The tellurite resistance protein TerB poses a mixed chemical problem at this site: aliphatic and aromatic side chains on its helices lie among lysines, arginines and polar loop residues. A binder has to cover the greasy surface while leaving the charged groups either solvated or paired.

Target sequence: MLSSIVSKARESFTSLKADAQKFKNESFLNAAMAASAMITVADGEISREEKQKAIAFVRAHEALSIFDPAEVAKKFKNYLDSLDKDNPDTDTDIAEITAMSDIGKVKKNPEQSRMVVRLAIAIGGADGDFDAQEQAQAAKIARELGLDPKEFDLT

Starting design, a helical minibinder of 75 residues: SRRREIEELRREIEEAFDEAIDYFSFFFGEGARRELEGLKNEFESNWDPEKLENDEEFQELRREFEELRREMRNR

Predicted starting complex, target first:
């Protein structure tokens, strides 16, 4: 019966939505944006155009719709700008340490840690092929969070 | 016409399935994808527009879809 199939879909959606609420926190958002930015800049340079495309992708990403899109975009941009080697106002070595510290704050929560890695791979590779440098950065982040990179098809 | 309403409702429901699949596959991976795709496939396999010419059947399906759409807006 078609109406019962639609009713089952609604029940499934409600259950999954309740499970998704465990990711609605600032430490998770910070970690996800920091990790995404680290992967996005893994191959070195990021042009102004590449930043704008990445920010637009992140702002519109369905998985982040539990957050305010303006807040998502602002946090991501701030990490990207701090990690931009062409930005004279930043020390990228210090920015990397700060980003990794923010990522590490979710380490005690394995579900959040896995989601941070999944988001970062999706966002960081959005503008092209997921190259070896991006894969290496994603694997480093996964290991820092106590996860096995093979879990995400990383080496 | 009722036939056009039936076809439009089918399209709207299939779009809602696709939106839900995209949204939850990201959070929960292949398990959520398979669950929701399974329900979508069951819906498509049981689609019978001749039964939906009956107004009571059509309105029941439409009511259930409106509840699903309301739930999707509250994510």
């Amino acid at each position: 019966m078609l109406s019962s199939i639609v009713s089952k879909a609604r029940e499934s959606f409600t259950s999954l939505k309740a499970d998704a609420q465990k990711f609605k926190n600032e430490s998770f958002l910070n970690a996800a944006m920091a990790a995404s930015a680290m992967i996005t800049v893994a191959d070195g340079e990021i042009s102004r155009e590449e930043k704008q495309k990445a920010i637009a992708f992140v702002r519109a990403h369905e998985a982040l719709s539990i957050f305010d899109p303006a807040e998502v975009a602002k946090k991501f941009k701030n990490y990207l700008d701090s990690l931009d080697k062409d930005n004279p106002d930043t020390d990228t070595d210090i920015a990397e340490i700060t980003a990794m510290s923010d990522i590490g704050k979710v380490k005690k929560n394995p579900e959040q840690s896995r989601m941070v890695v999944r988001l970062a791979i999706a966002i960081g590779g959005a503008d092209g092929d997921f190259d070896a440098q991006e894969q290496a950065q994603a694997a480093k982040i996964a290991r820092e969070l106590g996860l096995d990179p093979k879990e995400f098809d990383l080496t | 016409s009722r036939r056009r309403e039936i076809e439009e409702l089918r399209r709207e429901i299939e779009e809602a399935f696709d939106e839900a699949i995209d949204y939850f596959s990201f959070f929960f991976g292949e398990g959520a994808r398979r669950e929701l795709e399974g329900l979508k496939n069951e819906f498509e396999s049981n689609w019978d527009p001749e039964k939906l010419e009956n107004d009571e059947e059509f309105q029941e399906l439409r009511r259930e879809f409106e509840e699903l759409r309301r739930e999707m807006r509250n994510r």

All structures and outcomes here were computed, and none was tested in the laboratory. Each candidate was built on, and compared with, the working design, meaning the best one so far.

## Candidate 1: A20->M and L39->Y

A20->M in helix 1 and L39->Y in helix 2 left predicted binding essentially unchanged. M20 lay against target F13, and Y39 against target K8 and A9, just as their predecessors had. The extra bulk found no new partners, and neither replacement was kept.

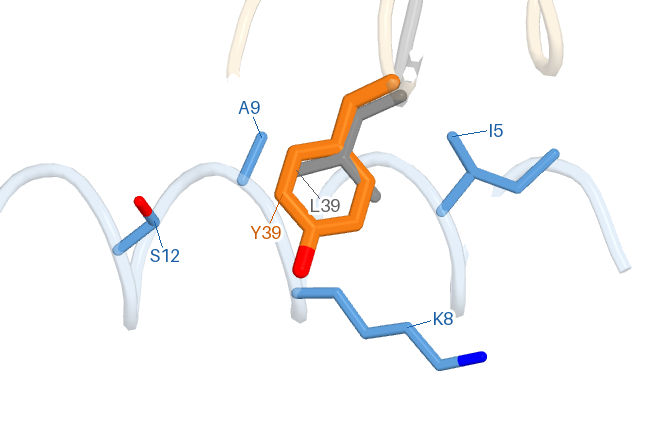
Binder L39->Y, with the old side chain in gray, the new one in orange, and target I5, K8, A9 and S12 in blue. Each close-up shows one of several predicted models, with close polar atoms joined by dashes; the text follows the consensus of the predictions, so the two can differ.

## Candidate 2: F28->H and E60->N

F28->H in helix 1 and E60->N in helix 4 were predicted to be tolerated, without benefit. F28 had touched target L16, D19, A20 and F23; histidine kept the first two and hydrogen-bonded to the L16 backbone, perhaps offsetting the lost packing. N60 gave up a hydrogen bond to target S3. The starting design remained in place.

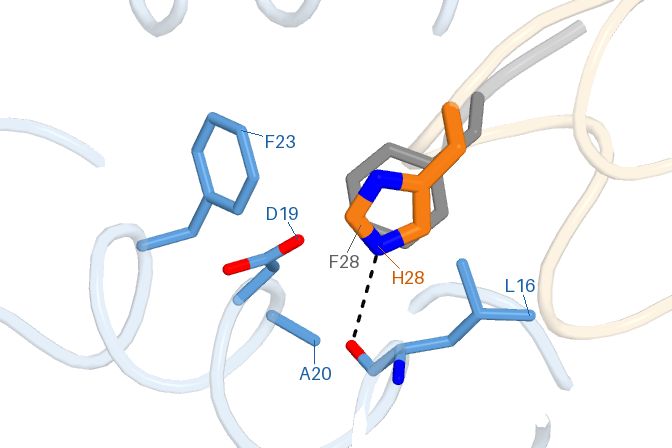
Binder F28->H beside target L16, D19, A20 and F23.

## Candidate 3: F24->A and E71->K

The calculation was indifferent to F24->A in helix 1 with E71->K in helix 4, and both were dropped. Alanine lost nearly all of the ring's packing on target F13, L16 and K17, although binder Y23 picked up F13 and K17 and may have compensated. K71 touched only target R10, whereas glutamate had also reached F13, hydrogen-bonded to T14 and paired with K17.

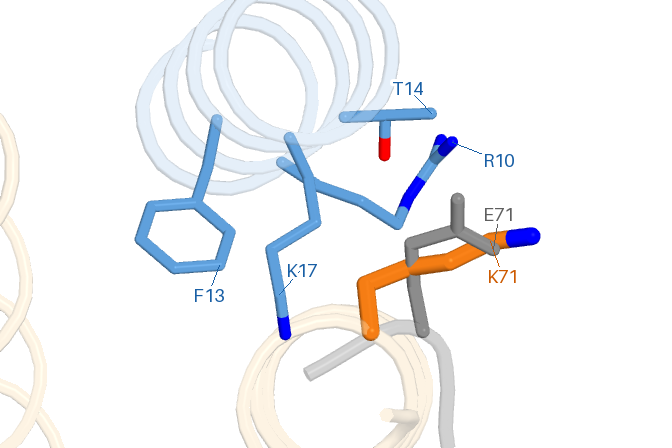
Binder E71->K with target R10, F13, T14 and K17.

## Candidate 4: L52->I and E60->G

Expected affinity stayed about level with L52->I in helix 3 and E60->G, so neither was adopted. Isoleucine preserved the hydrophobic contact with target L2. Glycine lost the hydrogen bond to target S3, again suggesting that this bond contributed little.

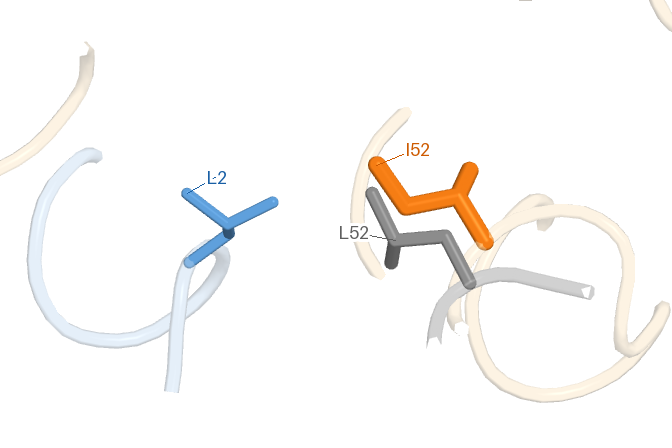
Binder L52->I next to target L2.

## Candidate 5: E71->D and N74->S

E71->D, together with N74->S in the C-terminal tail, was expected to enhance affinity. The shorter acid formed its salt bridge with target R10 instead of K17 and let go of F13 and T14, while its backbone still bonded to K17. S74 only grazed target K17, to which the N74 backbone had bonded. Elsewhere, binder F17 gained contact with target F13. Better charge pairing may have helped, but neither replacement was tested alone. Both entered the working design.

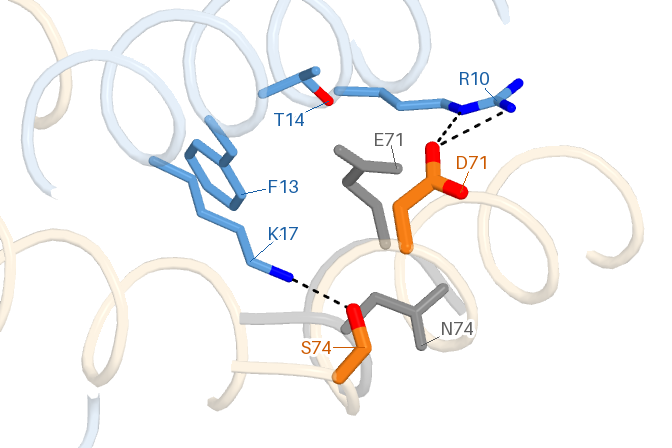
Binder E71->D and N74->S with target R10, F13, T14 and K17.

## Candidate 6: Y23->K and F27->M

Predicted binding was stronger with Y23->K and F27->M in helix 1, and both were carried forward. Lysine retained the contact with target E62 and added a hydrogen bond to S65. Methionine covered the same target residues as phenylalanine: A20, F23, A63 and M115. The backbone of binder F26 also gained a hydrogen bond to target R118. A cation beside an acid and a more flexible hydrophobe are both plausible contributors.

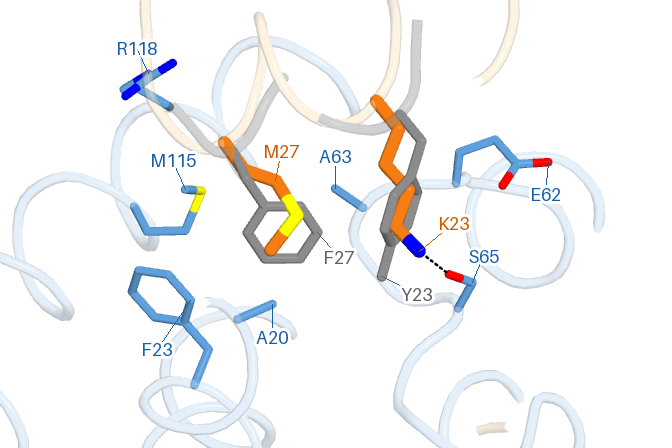
Binder F27->M and Y23->K among target A20, F23, E62, A63, S65, M115 and R118.

## Candidate 7: F26->Y and E60->T

F26->Y in helix 1 with E60->T was strongly disfavored by the calculation and was discarded. Tyrosine kept target H61 and A63 but lost M115, R118, L119 and A122, including the backbone hydrogen bond to R118. T60 scarcely reached target S3. Since earlier losses at position 60 had been tolerated, the likelier cause was a poorly accommodated tyrosine hydroxyl.

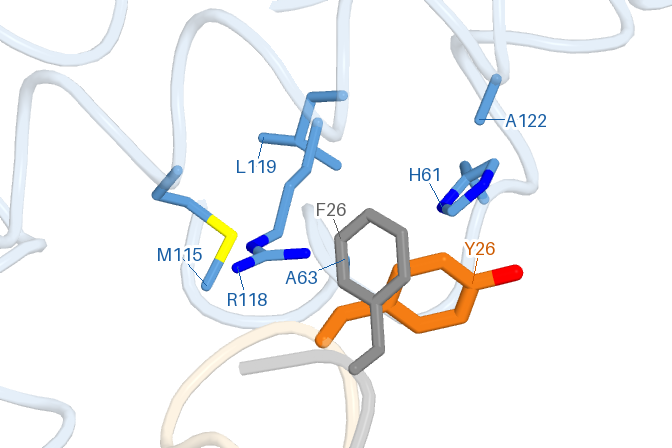
Binder F26->Y with target H61, A63, M115, R118, L119 and A122.

## Candidate 8: R75->L

R75->L, at the binder's last residue, was expected to reduce affinity sharply and was not kept. Arginine had hydrogen-bonded to the backbone of target S65, whereas leucine rested against target K17 and I66. Neighboring binder S74 also lost the backbone bond that it had by then formed to K17. Hydrophobic contact apparently could not replace the tail's polar interactions.

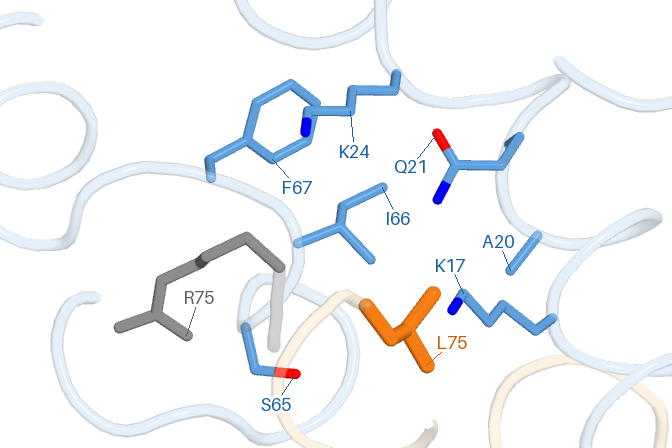
Binder R75->L with target K17, A20, Q21, K24, S65, I66 and F67.

## Candidate 9: L68->D and R75->D

L68->D in helix 4 and R75->D were predicted to be very damaging as a pair. D68 gained a salt bridge to target R10 but gave up leucine's packing on A9 and F13. D75 lost the bond to target S65 and only brushed Q21. Either the lost hydrophobic cover or the released tail could have been responsible, and both replacements were rejected.

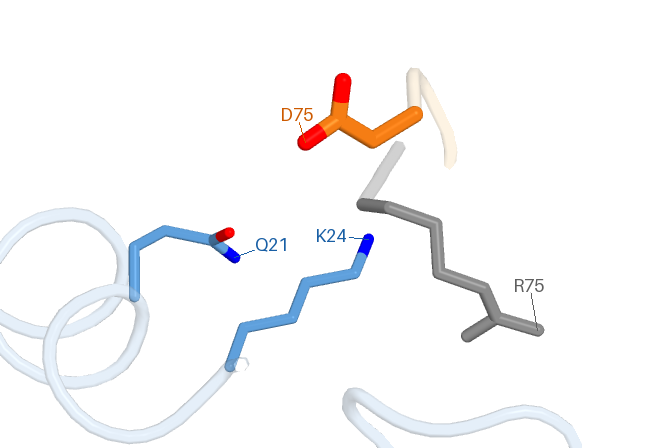
Binder R75->D near target Q21 and K24, with the old binder superimposed on the new pose.

## Candidate 10: F28->Y and S74->E

The candidate carrying F28->Y and S74->E was expected to be a weaker binder and was set aside. Tyrosine hydrogen-bonded to the target backbone at L16, D19 and A20 but no longer touched F23. E74 kept its backbone bond to target K17 without serine's side-chain bond. The new polar contacts seemingly did not repay these losses.

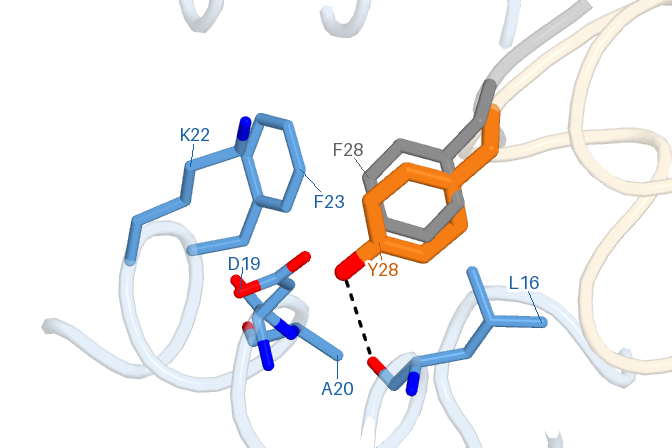
Binder F28->Y with target L16, D19, A20, K22 and F23.

## Candidate 11: F24->D and E67->R

With F24->D and the helix 4 replacement E67->R, predicted binding was much weaker. Aspartate lost contact with target K17 and put a charge against target L16, while R67 replaced a salt bridge to target R10 with a meeting of like charges. Because alanine had been tolerated at 24, unfavorable charge placement seems a better explanation than loss of the ring. Neither replacement was retained.

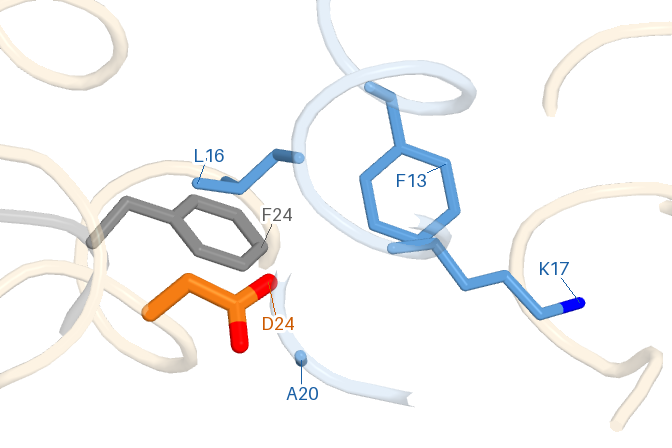
Binder F24->D beside target F13, L16, K17 and A20.

## Candidate 12: A32->M

A32->M in helix 2 was heavily disfavored by the calculation, so alanine stayed. Methionine settled against target L16, which alanine had hardly reached, but binder F17 and L36 lost target F13, and binder E42 lost a salt bridge to target K8. The larger side chain may have nudged the helices out of position.

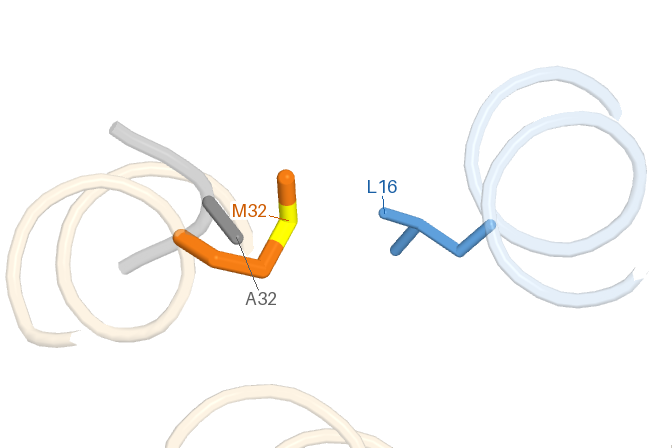
Binder A32->M next to target L16.

## Candidate 13: M27->D

M27->D was predicted to be severely damaging and was rejected. Methionine had covered target A20, F23, A63 and M115; aspartate made only glancing contact with A63, M115 and R118. The backbone bond from binder F26 to target R118 also disappeared. A short carboxylate, costly to strip of water, was probably a poor match for this nonpolar patch.

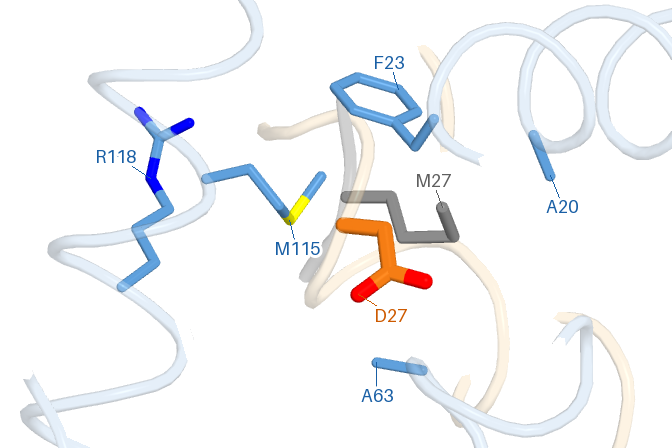
Binder M27->D with target A20, F23, A63, M115 and R118.

## Candidate 14: F24->V and F28->Y

F24->V with F28->Y was expected to reduce affinity greatly, and the working design stood. Valine touched target F13 and L16 in place of L16 and K17. Tyrosine again traded target F23 for hydrogen bonds to the target backbone, and binder L36 lost target F13 and L16. Both candidates containing Y28 thus fared poorly, although neither isolated it.

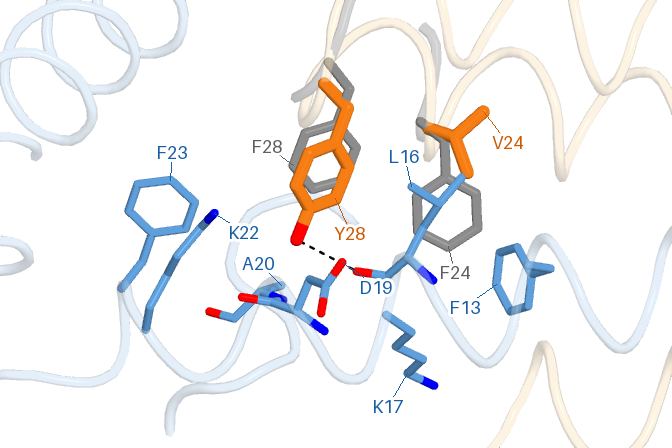
Binder F28->Y and F24->V with target F13, L16, K17, D19, A20, K22 and F23.

## Candidate 15: S74->Y

S74->Y made predicted binding weaker and was not adopted. Serine had hydrogen-bonded to target K17 through both backbone and side chain, whereas tyrosine merely skimmed K17 and S65. Its hydroxyl, at the far end of a rigid ring, was presumably misplaced for that role.

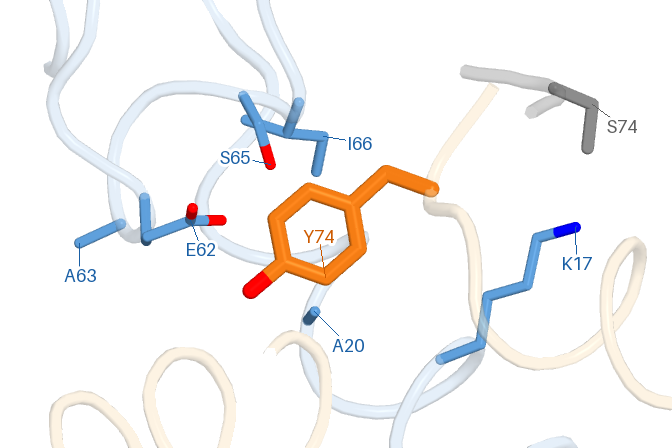
Binder S74->Y with target K17, A20, E62, A63, S65 and I66, the old binder overlaid on the new pose.

## Candidate 16: E19->R

E19->R in helix 1 was predicted to be advantageous and joined the working design. Neither residue made a persistent target contact, so direct interactions did not explain the gain. Binder M72 newly touched target K17, and binder R75 reached target I66 and P69. The charge reversal may have acted indirectly or at longer range.

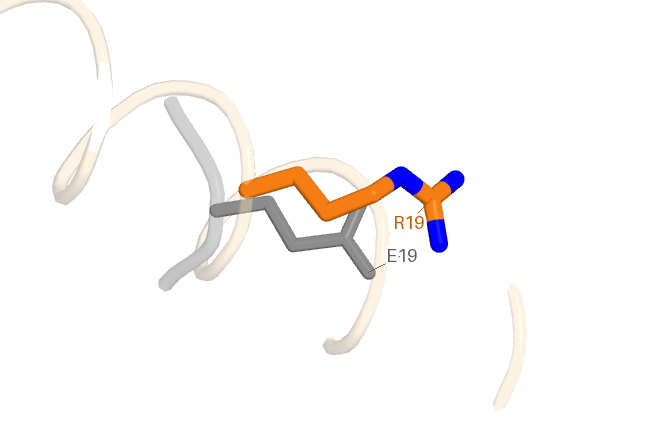
Binder E19->R, with no target residue near enough to be drawn.

## Candidate 17: E56->R and E67->K

E56->R and E67->K, both in helix 4, made no appreciable difference to expected affinity and were left out. Position 56 had no lasting target contact in either form. K67 still lay against target R10 without the salt bridge, which suggests that this pairing was dispensable and points to D24 as the larger problem in candidate 11.

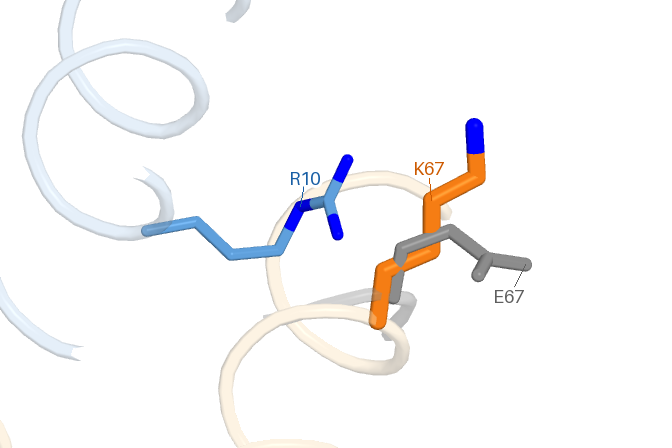
Binder E67->K next to target R10.

## Candidate 18: A16->L and F26->L

The calculation favored A16->L with F26->L, both in helix 1, and the pair was kept. Binder A16 had grazed target F13, and its replacement had no stable partner. L26 gave up target H61, A63, M115 and L119 but held A122 and R118, including the backbone bond to R118. The backbone of binder S25 added another bond to that arginine. The smaller side chain may have let this stretch engage R118 better, though the two replacements were not separated.

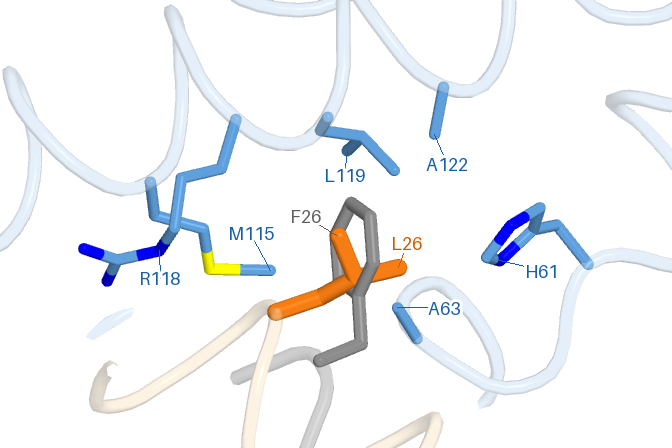
Binder F26->L with target H61, A63, M115, R118, L119 and A122.

## The resulting design

Candidate 18 was the best overall and was expected to be a much stronger binder than the start, with a confidently predicted interface. It carried A16->L, E19->R, Y23->K, F26->L, F27->M, E71->D and N74->S. In its model, binder R19 formed a salt bridge with target E62.

Final sequence: SRRREIEELRREIEELFDRAIDKFSLMFGEGARRELEGLKNEFESNWDPEKLENDEEFQELRREFEELRRDMRSR

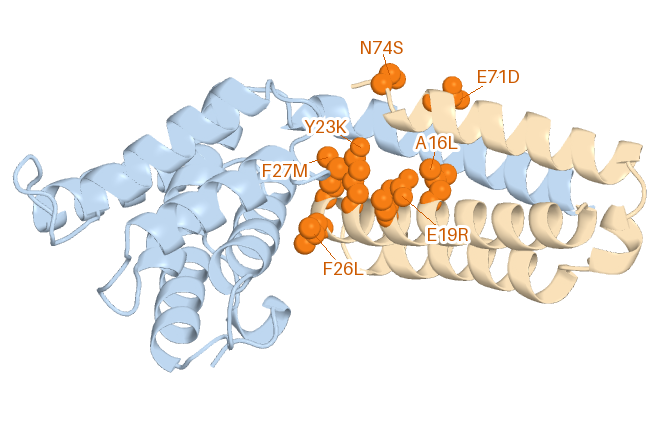
The whole final complex, with the target in pale blue, the binder in pale orange, and side chains that differ from the start as orange spheres.

## What the target wants from a binder

The predictions favored a hydrophobic center. Binder F17, A20, F24, L36, L68 and M72 surrounded target F13, while M27 and F28 covered target A20 and F23. Position 27 suited a sizeable nonpolar side chain, whereas 24 and 28 had accepted alanine and histidine early on. Binder F43, W47, L52 and L61 covered target L2, a patch that was little explored.

Around this center, the favored designs paired with the target's polar groups: cations at binder 19 and 23 near E62, aspartate at 71 for R10, serine at 74 for K17, and arginine at 75 for the loop backbone. The binder backbone at 25 to 27 held target R118, with leucine at 26. Positions 60 and 67 appeared more forgiving.

The calculation disfavored aspartate at 27, methionine at 32, tyrosine at 74 and leucine at 75. Aspartate at 24 or 68 and tyrosine at 26 or 28 were also suspect, though seen only in pairs. Many disfavored candidates lost the contact between binder F17 and target F13, suggesting that a new local contact was worth little if it disturbed the central packing.